Target, the ProQ/FinO domain-containing protein from Candidatus Hamiltonella defensa: MKNESQFNRIKSVLTFLSQKFPRCFVLQGKVRPLKIGIFQDLTERLQGEKLTKTQLRSAVRFYTLGWRYLFSMKSGAKRIDLEGFSCETVEEQHEKHAQKQLSDANIRRQKRKNDAQMNKKSQAIVNRDQLG
Starting binder, a 75-residue minibinder: SDEEEYKEMEKYEKLLGQEDFELLQYMAMSPDFDEEEFERAVKKIVKRKNLKNAEEIIAFFKRMKPFFQERFKNQ

The two are predicted to dock like this:
């Protein structure tokens, strides 16, 4: 399938990135937010490799769209560079954007999950009002 | 809570294996999403891994599809 072939190419690039920069790109386990501007750093460090900017951008984009990455995007969390060193922190605006994406998915799940789990205070009160 | 949502994602990733989960996510976030193709891919994985949760897995990814597609558009 076309999508499976494209996916395999993206995973191949990510595997290469995880081998080249193992303290930055993690394929399994804990994922940390990336430095703002890390794509520019990648293109500079990978001059001479047989990878296009389009391939690199697609791989980094897919990495940052993963659910583990979205959960790592908390205000105050440290972003890491290609060597894994902390550089800057996740800003509140970036956390709110990631939280909105998660919240939008959960609104569509309201049949099965209590939406108050995203807002930890509200639905426990509603349930108590109905009983009392 | 964040903890409950994390556990749900972890549940389906563990059930499918990381690469199969990521493939299904990749398909779900595509602008060219094809529902029949997606459901065939899920059923193929379920059969290969001897699972019994095909409809549950399909429902999970369909709920998450708008989230994945919106993220894809923004970057």
């Amino acid at each position: 399938m076309k999508n499976e072939s494209q996916f395999n190419r993206i995973k191949s690039v990510l595997t290469f990135l995880s081998q080249k920069f193992p303290r930055c790109f993690v394929l399994q386990g804990k994922v940390r937010p990336l430095k703002i501007g890390i794509f520019q750093d990648l293109t500079e460090r990978l001059q001479g490799e047989k990878l296009t900017k389009t391939q690199l951008r697609s791989a980094v984009r897919f990495y940052t769209l993963g659910w583990r990455y979205l959960f790592s995007m908390k205000s105050g969390a440290k972003r890491i560079d290609l060597e894994g060193f902390s550089c800057e922190t996740v800003e509140e605006q970036h956390e709110k954007h990631a939280q909105k994406q998660l919240s939008d998915a959960n609104i569509r799940r309201q049949k099965r999950k209590n939406d108050a789990q995203m807002n930890k205070k509200s639905q426990a009160i509603v349930n108590r009002d109905q009983l009392g | 809570s964040d903890e409950e949502e994390y556990k749900e994602m972890e549940k389906y990733e563990k059930l499918l294996g990381q690469e199969d989960f990521e493939l299904l996510q990749y398909m779900a976030m595509s602008p060219d999403f094809d529902e029949e193709e997606f459901e065939r891919a899920v059923k193929k994985i379920v059969k290969r891994k001897n699972l019994k949760n095909a409809e549950e897995i399909i429902a999970f990814f369909k709920r998450m599809k708008p989230f994945f597609q919106e993220r894809f558009k923004n970057q």

The binding site was mostly helical. At its center lay a target stretch with Trp67, Arg68, Leu70 and Phe71. On one side, target residues Glu4, Phe7, Ile10, Lys11 and Phe62 formed a second, largely greasy patch; on the other were Gln101, Leu102 and Ala105. The surroundings were rich in positive charge, including target Arg61, Lys74 and Arg108.

The binder met this surface with three of its helices. Helix 1 placed Tyr6, Met9 and Glu13 around target Trp67, and helix 2 set Leu23, Tyr26 and Met29 against the second patch. Helix 4 and the tail after it, with Phe67, Arg71, Phe72 and Gln75, covered target Arg61, Leu65 and Leu70. The structures and every verdict on binding described here were calculated, not observed at the bench. Each mutant was compared with the parent, meaning the best design so far.

The first mutant carried Glu10Asp, in helix 1, and came out level with the parent in the prediction. The parent's glutamate only brushed target Trp67. The aspartate rested against that tryptophan and formed a salt bridge with target Arg68, yet the added contacts brought no predicted gain. The contacts do not say why. The parent stayed as it was.

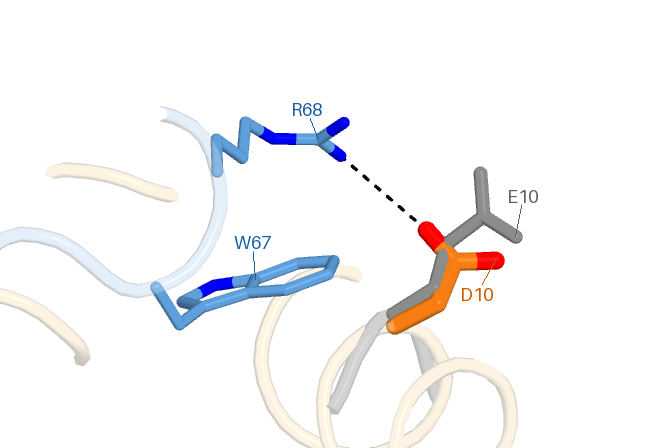
Close-up of Glu10Asp, with the old side chain gray, the new one orange and target Trp67 and Arg68 blue; the old binder is laid onto the new pose. Throughout, dashed lines are the polar contacts of just the one model drawn; the discussion ignores those that don't recur across predictions.

Glu13Leu, one turn further along helix 1, was predicted to weaken binding. The parent's Glu13 hydrogen-bonded to target Trp67, lay against it, and paired with the charge of target Arg68. Leucine kept only a marginal touch on Arg68. The pose moved, and binder Tyr6 lost its contact with Trp67. Leucine can neither hydrogen-bond through its side chain nor answer a positive charge, which probably contributed. The parent was kept.

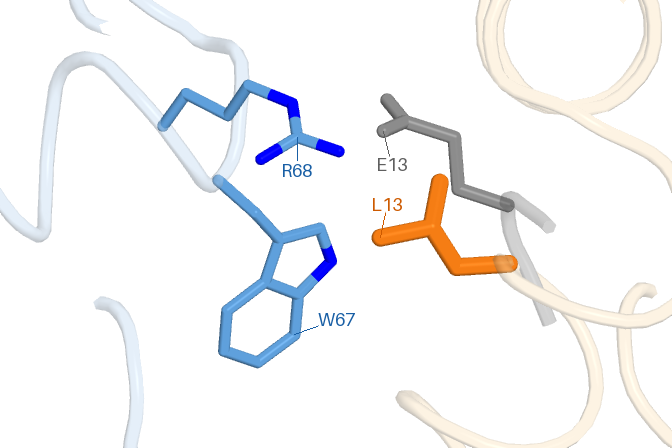
Close-up of Glu13Leu, with target Trp67 and Arg68 drawn.

Gln18Tyr, at the start of helix 2, made no real difference to the predicted binding. The glutamine side chain had hydrogen-bonded to the backbone of target Leu27; the tyrosine lay against target Gln28 instead, while binder Glu22 added packing on target Lys11. One modest contact seems to have been exchanged for others. The parent carried on unchanged.

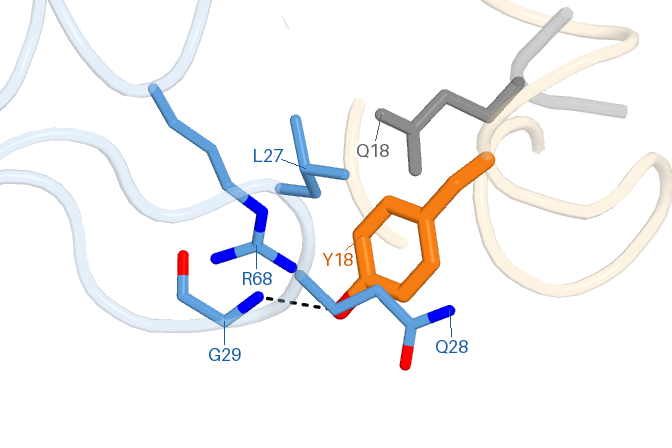
Close-up of Gln18Tyr, with target Leu27, Gln28, Gly29 and Arg68 drawn.

Asp2Ser, near the start of helix 1, scored on a par with the parent. The aspartate had made a salt bridge with target Lys74, which the uncharged serine could not replace; it merely grazed target Phe71 and Gln99. Binder Gln75 picked up packing on target Arg61. The lost ion pair may have been worth little at this edge of the interface. The replacement was not carried forward.

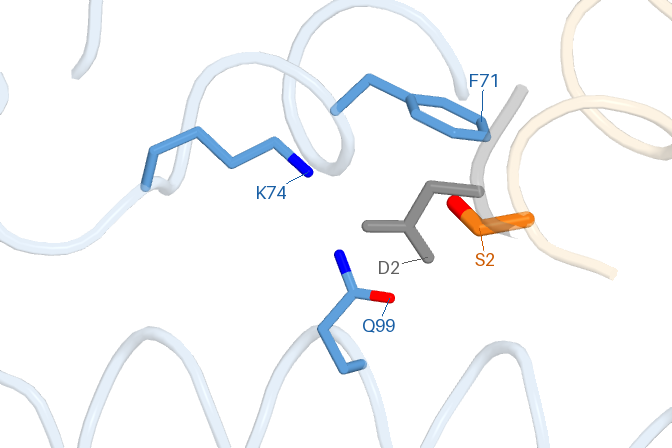
Close-up of Asp2Ser, with target Phe71, Lys74 and Gln99 drawn.

Gln75Val, at the binder's last residue, also left the prediction about where it was. The parent's Gln75 used its backbone to hydrogen-bond with target Arg61. Valine gave up that bond and packed on target Arg61 and Leu65. A greasy side chain beside a leucine is reasonable chemistry, and it may have offset the loss. The parent remained in place.

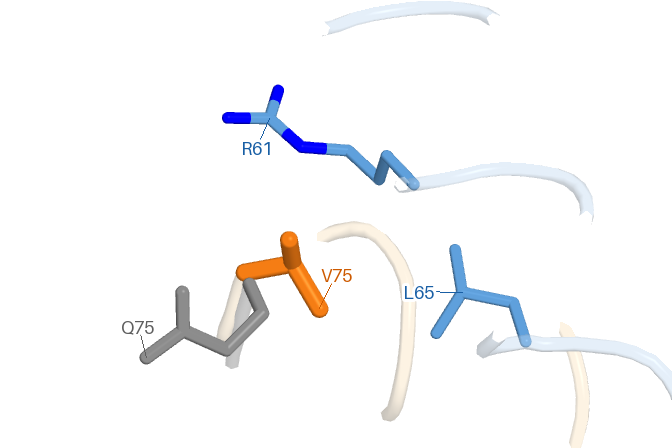
Close-up of Gln75Val, with target Arg61 and Leu65 drawn.

Glu10Gln returned to helix 1 and was neither ahead nor behind to any meaningful degree. Glutamine is nearly the same size as glutamate but carries no charge, and like its predecessor it only skimmed target Trp67. With so little contact before or after, a flat result is unsurprising. The parent kept its glutamate.

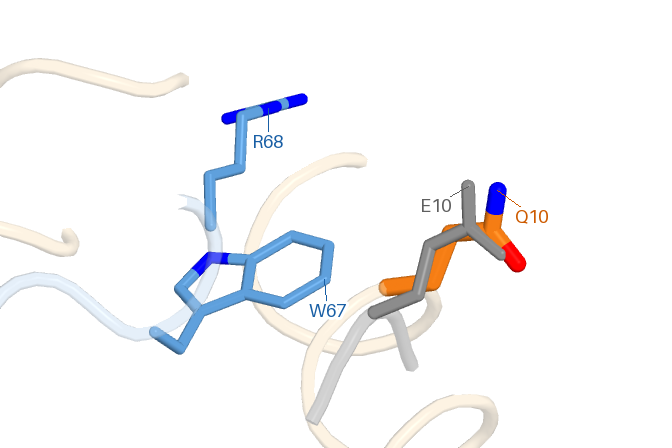
Close-up of Glu10Gln, with target Trp67 and Arg68 drawn.

Glu10Phe, at the same position, again matched the parent in the prediction. Phenylalanine did pack on target Trp67, as one aromatic ring beside another reasonably might, and the pose moved. Still, the fuller contact did not register as stronger predicted binding, and the contacts leave that unexplained. The parent was retained.

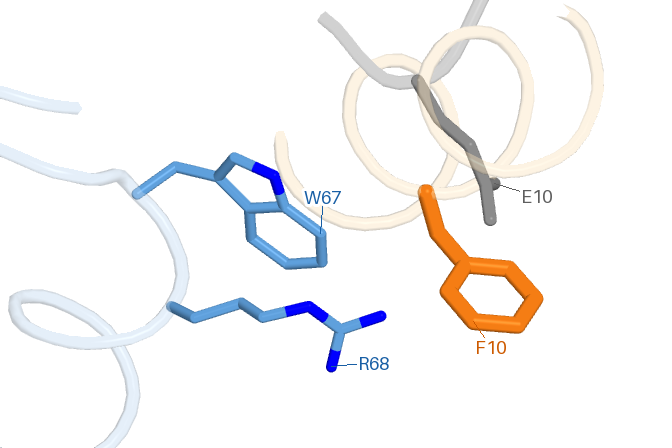
Close-up of Glu10Phe, with target Trp67 and Arg68 drawn.

Glu13Arg, back at the position beside target Trp67 and Arg68, was far inferior by the score. The hydrogen bond to Trp67, the packing on it and the salt bridge with Arg68 all went. In their place, the binder's new arginine pressed against target Arg68, positive against positive, and binder Gln18 lost its hydrogen bond to the backbone of target Leu27. Charge repulsion is the likeliest reason for so large a drop. The parent was unchanged.

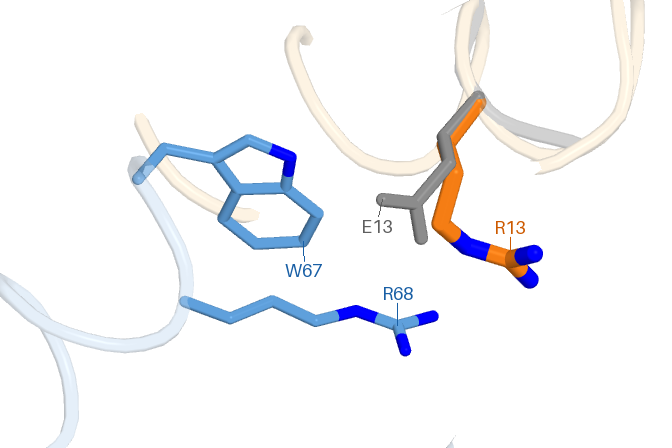
Close-up of Glu13Arg, with the old binder laid onto the new pose and target Trp67 and Arg68 drawn.

Met9Phe, in the middle of helix 1's contact face, came out ahead in the prediction and became the new parent. Methionine had packed on target Trp67 alone; phenylalanine packed on both Trp67 and target Phe71, and the pose moved. An aromatic side chain probably suits this aromatic pair better than the flexible methionine. From here on, the parent carried Phe9.

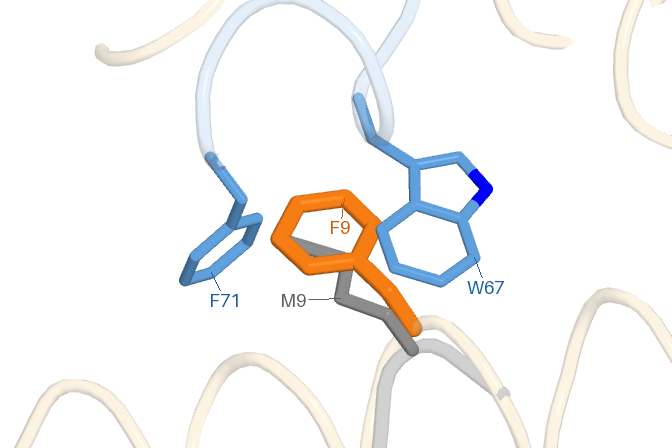
Close-up of Met9Phe, with the old binder laid onto the new pose and target Trp67 and Phe71 drawn.

Glu13Ile, tried on the new parent, was predicted to weaken binding. Isoleucine held no steady contact with the target, so the glutamate's hydrogen bond, packing and salt bridge all vanished. As the pose moved, binder Tyr6 lost its packing on target Trp67. Two gains elsewhere, Gln18 against target Gln28 and the Arg71 side chain hydrogen-bonding to the backbone of target Thr64, did not make up the difference. A nonpolar side chain probably serves poorly beside target Arg68. The Phe9 parent stood.

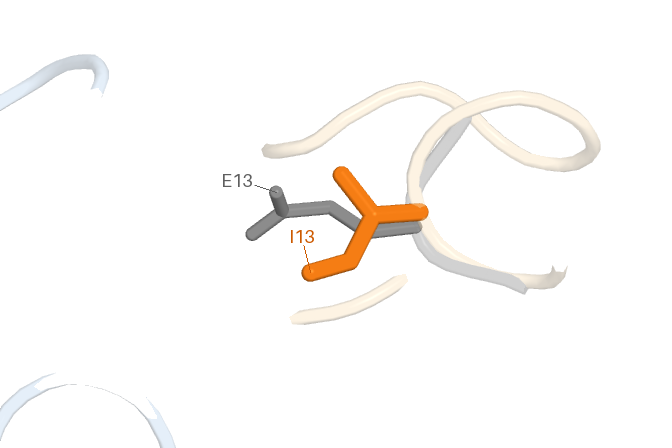
Close-up of Glu13Ile, with the old binder laid onto the new pose; no target residue is close enough to be drawn.

Glu13Ser, at that same position, scored about level with the parent. Serine lost the hydrogen bond and the salt bridge but still packed on target Trp67. The pose moved, binder Glu8 formed a salt bridge with target Arg109, and binder Arg63 came up against that same arginine, like charge near like. Among the four replacements at position 13, only serine kept its packing on Trp67, which may be why it was tolerated. Glu13 stayed in the parent.

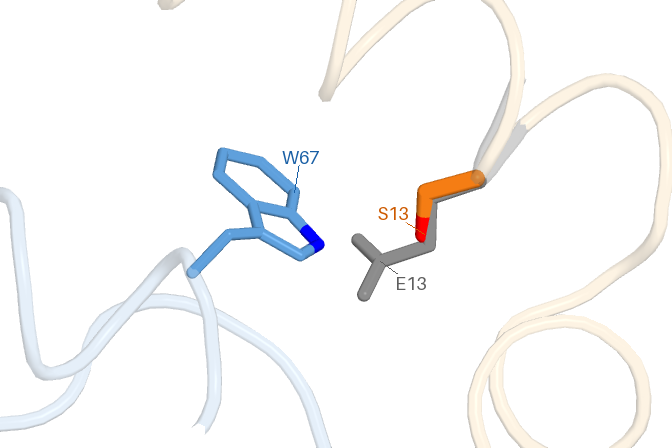
Close-up of Glu13Ser, with the old binder laid onto the new pose and target Trp67 drawn.

Met27Asp, in helix 2, produced no clear change in predicted binding. Methionine had packed on target Asn3; aspartate hydrogen-bonded to Asn3 and lay against target Met1. The pose moved, and binder Asp32 and Glu37 both engaged target Lys2, the first through its backbone and the second by a salt bridge, while binder Ala41 packed on Met1. Why so many new contacts added nothing is not evident from the model. The parent kept Met27.

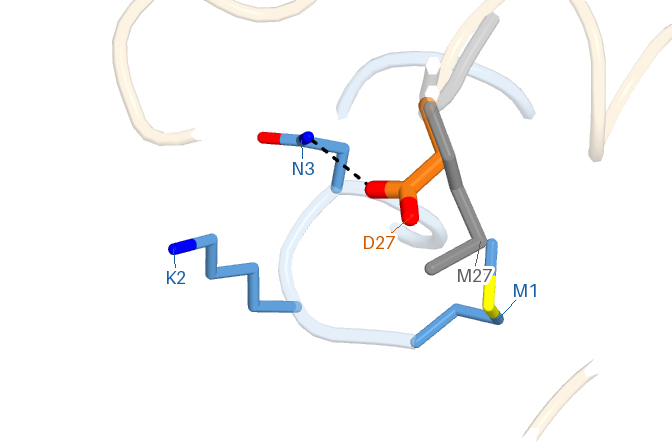
Close-up of Met27Asp, with the old binder laid onto the new pose and target Met1, Lys2 and Asn3 drawn.

Lys52Glu, in a loop away from the interface, was a tie with the parent by the score. Neither the lysine nor the glutamate held a steady contact with the target, although the pose moved. Reversing a charge this far out appears to matter little. The replacement was dropped.

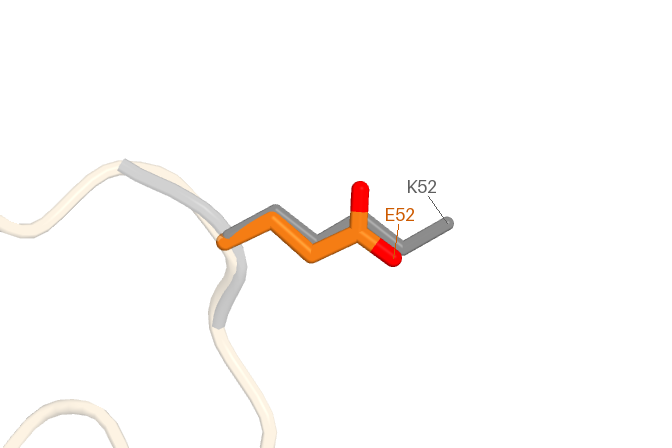
Close-up of Lys52Glu, with the old binder laid onto the new pose; no target residue is close enough to be drawn.

Phe72Ala, near the end of helix 4, was predicted to strengthen binding and was carried forward. The phenylalanine had packed on target Arg61, and alanine gave that up, though the backbone hydrogen bond from position 72 to Arg61 survived. The pose moved: the Arg71 side chain now hydrogen-bonded to the backbone of target Thr64 and Leu65, and Gln18 packed on target Gln28. The smaller side chain may have let helix 4 settle closer to a better fit. The parent now held Phe9 and Ala72.

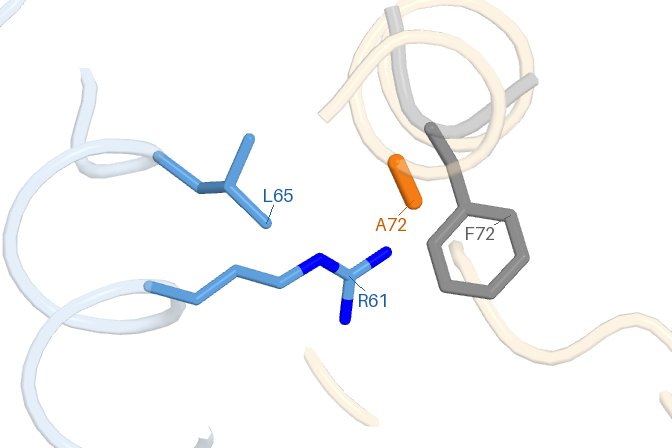
Close-up of Phe72Ala, with the old binder laid onto the new pose and target Arg61 and Leu65 drawn.

Tyr26Phe, in the middle of helix 2, left predicted binding essentially unaltered. Only the hydroxyl differs, and with it went a hydrogen bond to target Gln6. The ring still packed on target Asn3, Gln6, Phe7, Ile10 and Phe62, so the aromatic surface probably does most of the work here. The parent kept its tyrosine.

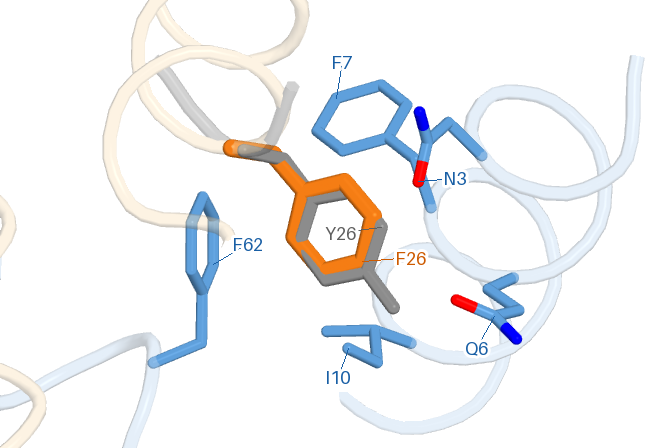
Close-up of Tyr26Phe, with target Asn3, Gln6, Phe7, Ile10 and Phe62 drawn.

Arg71Lys, in helix 4, came out behind in the prediction. Lysine keeps the positive charge, but the hydrogen bonds to the backbone of target Thr64 and Leu65 were gone; it packed on target Leu65 and Gln101 instead. The pose moved, and packing by binder Gln18, Phe67 and Gln75 was lost too. Arginine's broader hydrogen-bonding group is a likely part of the difference. Arg71 remained.

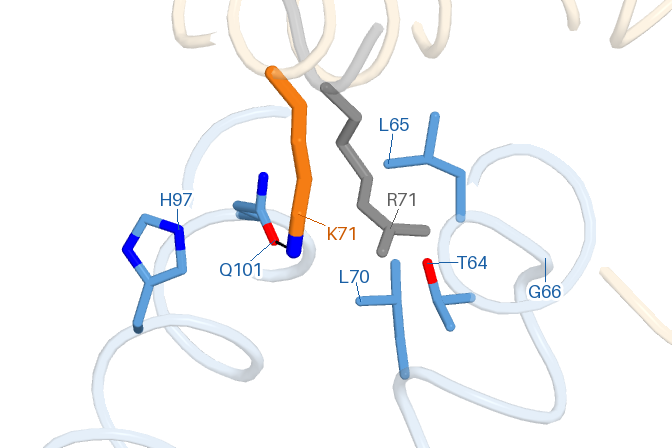
Close-up of Arg71Lys, with target Thr64, Leu65, Gly66, Leu70, His97 and Gln101 drawn.

Tyr6Glu, in helix 1, was indistinguishable from the parent by the score. Glutamate replaced an aromatic ring yet still packed on target Trp67 and Phe71, the same two residues tyrosine had touched. That shared contact may explain the even result. The parent was left alone.

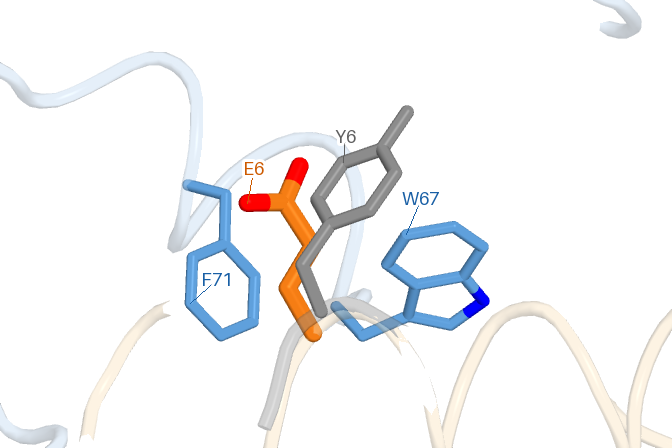
Close-up of Tyr6Glu, with the old binder laid onto the new pose and target Trp67 and Phe71 drawn.

The overall best was therefore the starting binder with Met9Phe and Phe72Ala, predicted to bind far more strongly than the start: SDEEEYKEFEKYEKLLGQEDFELLQYMAMSPDFDEEEFERAVKKIVKRKNLKNAEEIIAFFKRMKPFFQERAKNQ

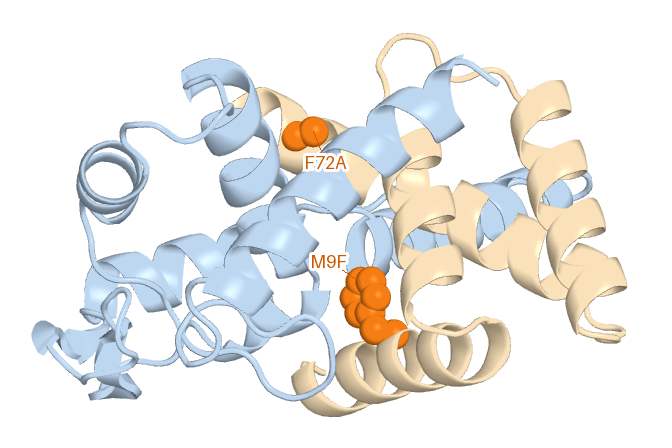
The whole final complex, target pale blue and binder pale orange, with the side chains that differ from the start shown as orange spheres.

In its modelled interface, Phe9 also reached target Ile107, and binder Asp2 and Glu5 both formed salt bridges with target Arg108.

For this target, the predictions favor building around Trp67. Position 9 wants an aromatic side chain that spans target Trp67 and Phe71. Position 13 is best left as glutamate, which serves both Trp67 and Arg68; serine was tolerated, but leucine and isoleucine cost predicted binding, and arginine cost far more. Position 71 wants arginine, not merely a positive charge, to reach the backbone of target Thr64 and Leu65. Position 72 favors a small side chain over phenylalanine, although the pose moved as well, so the cause is less certain.

At position 26, an aromatic ring against the target's Phe7 and Phe62 patch looks sufficient, with or without the hydroxyl. Positions 2, 6, 10, 18, 27, 52 and 75 accepted every replacement tried with little predicted change, which leaves them open to adjustment for other reasons. The main things to avoid are a positive charge facing target Arg68, greasy side chains at position 13, and the assumption that an extra contact at the rim will improve the prediction.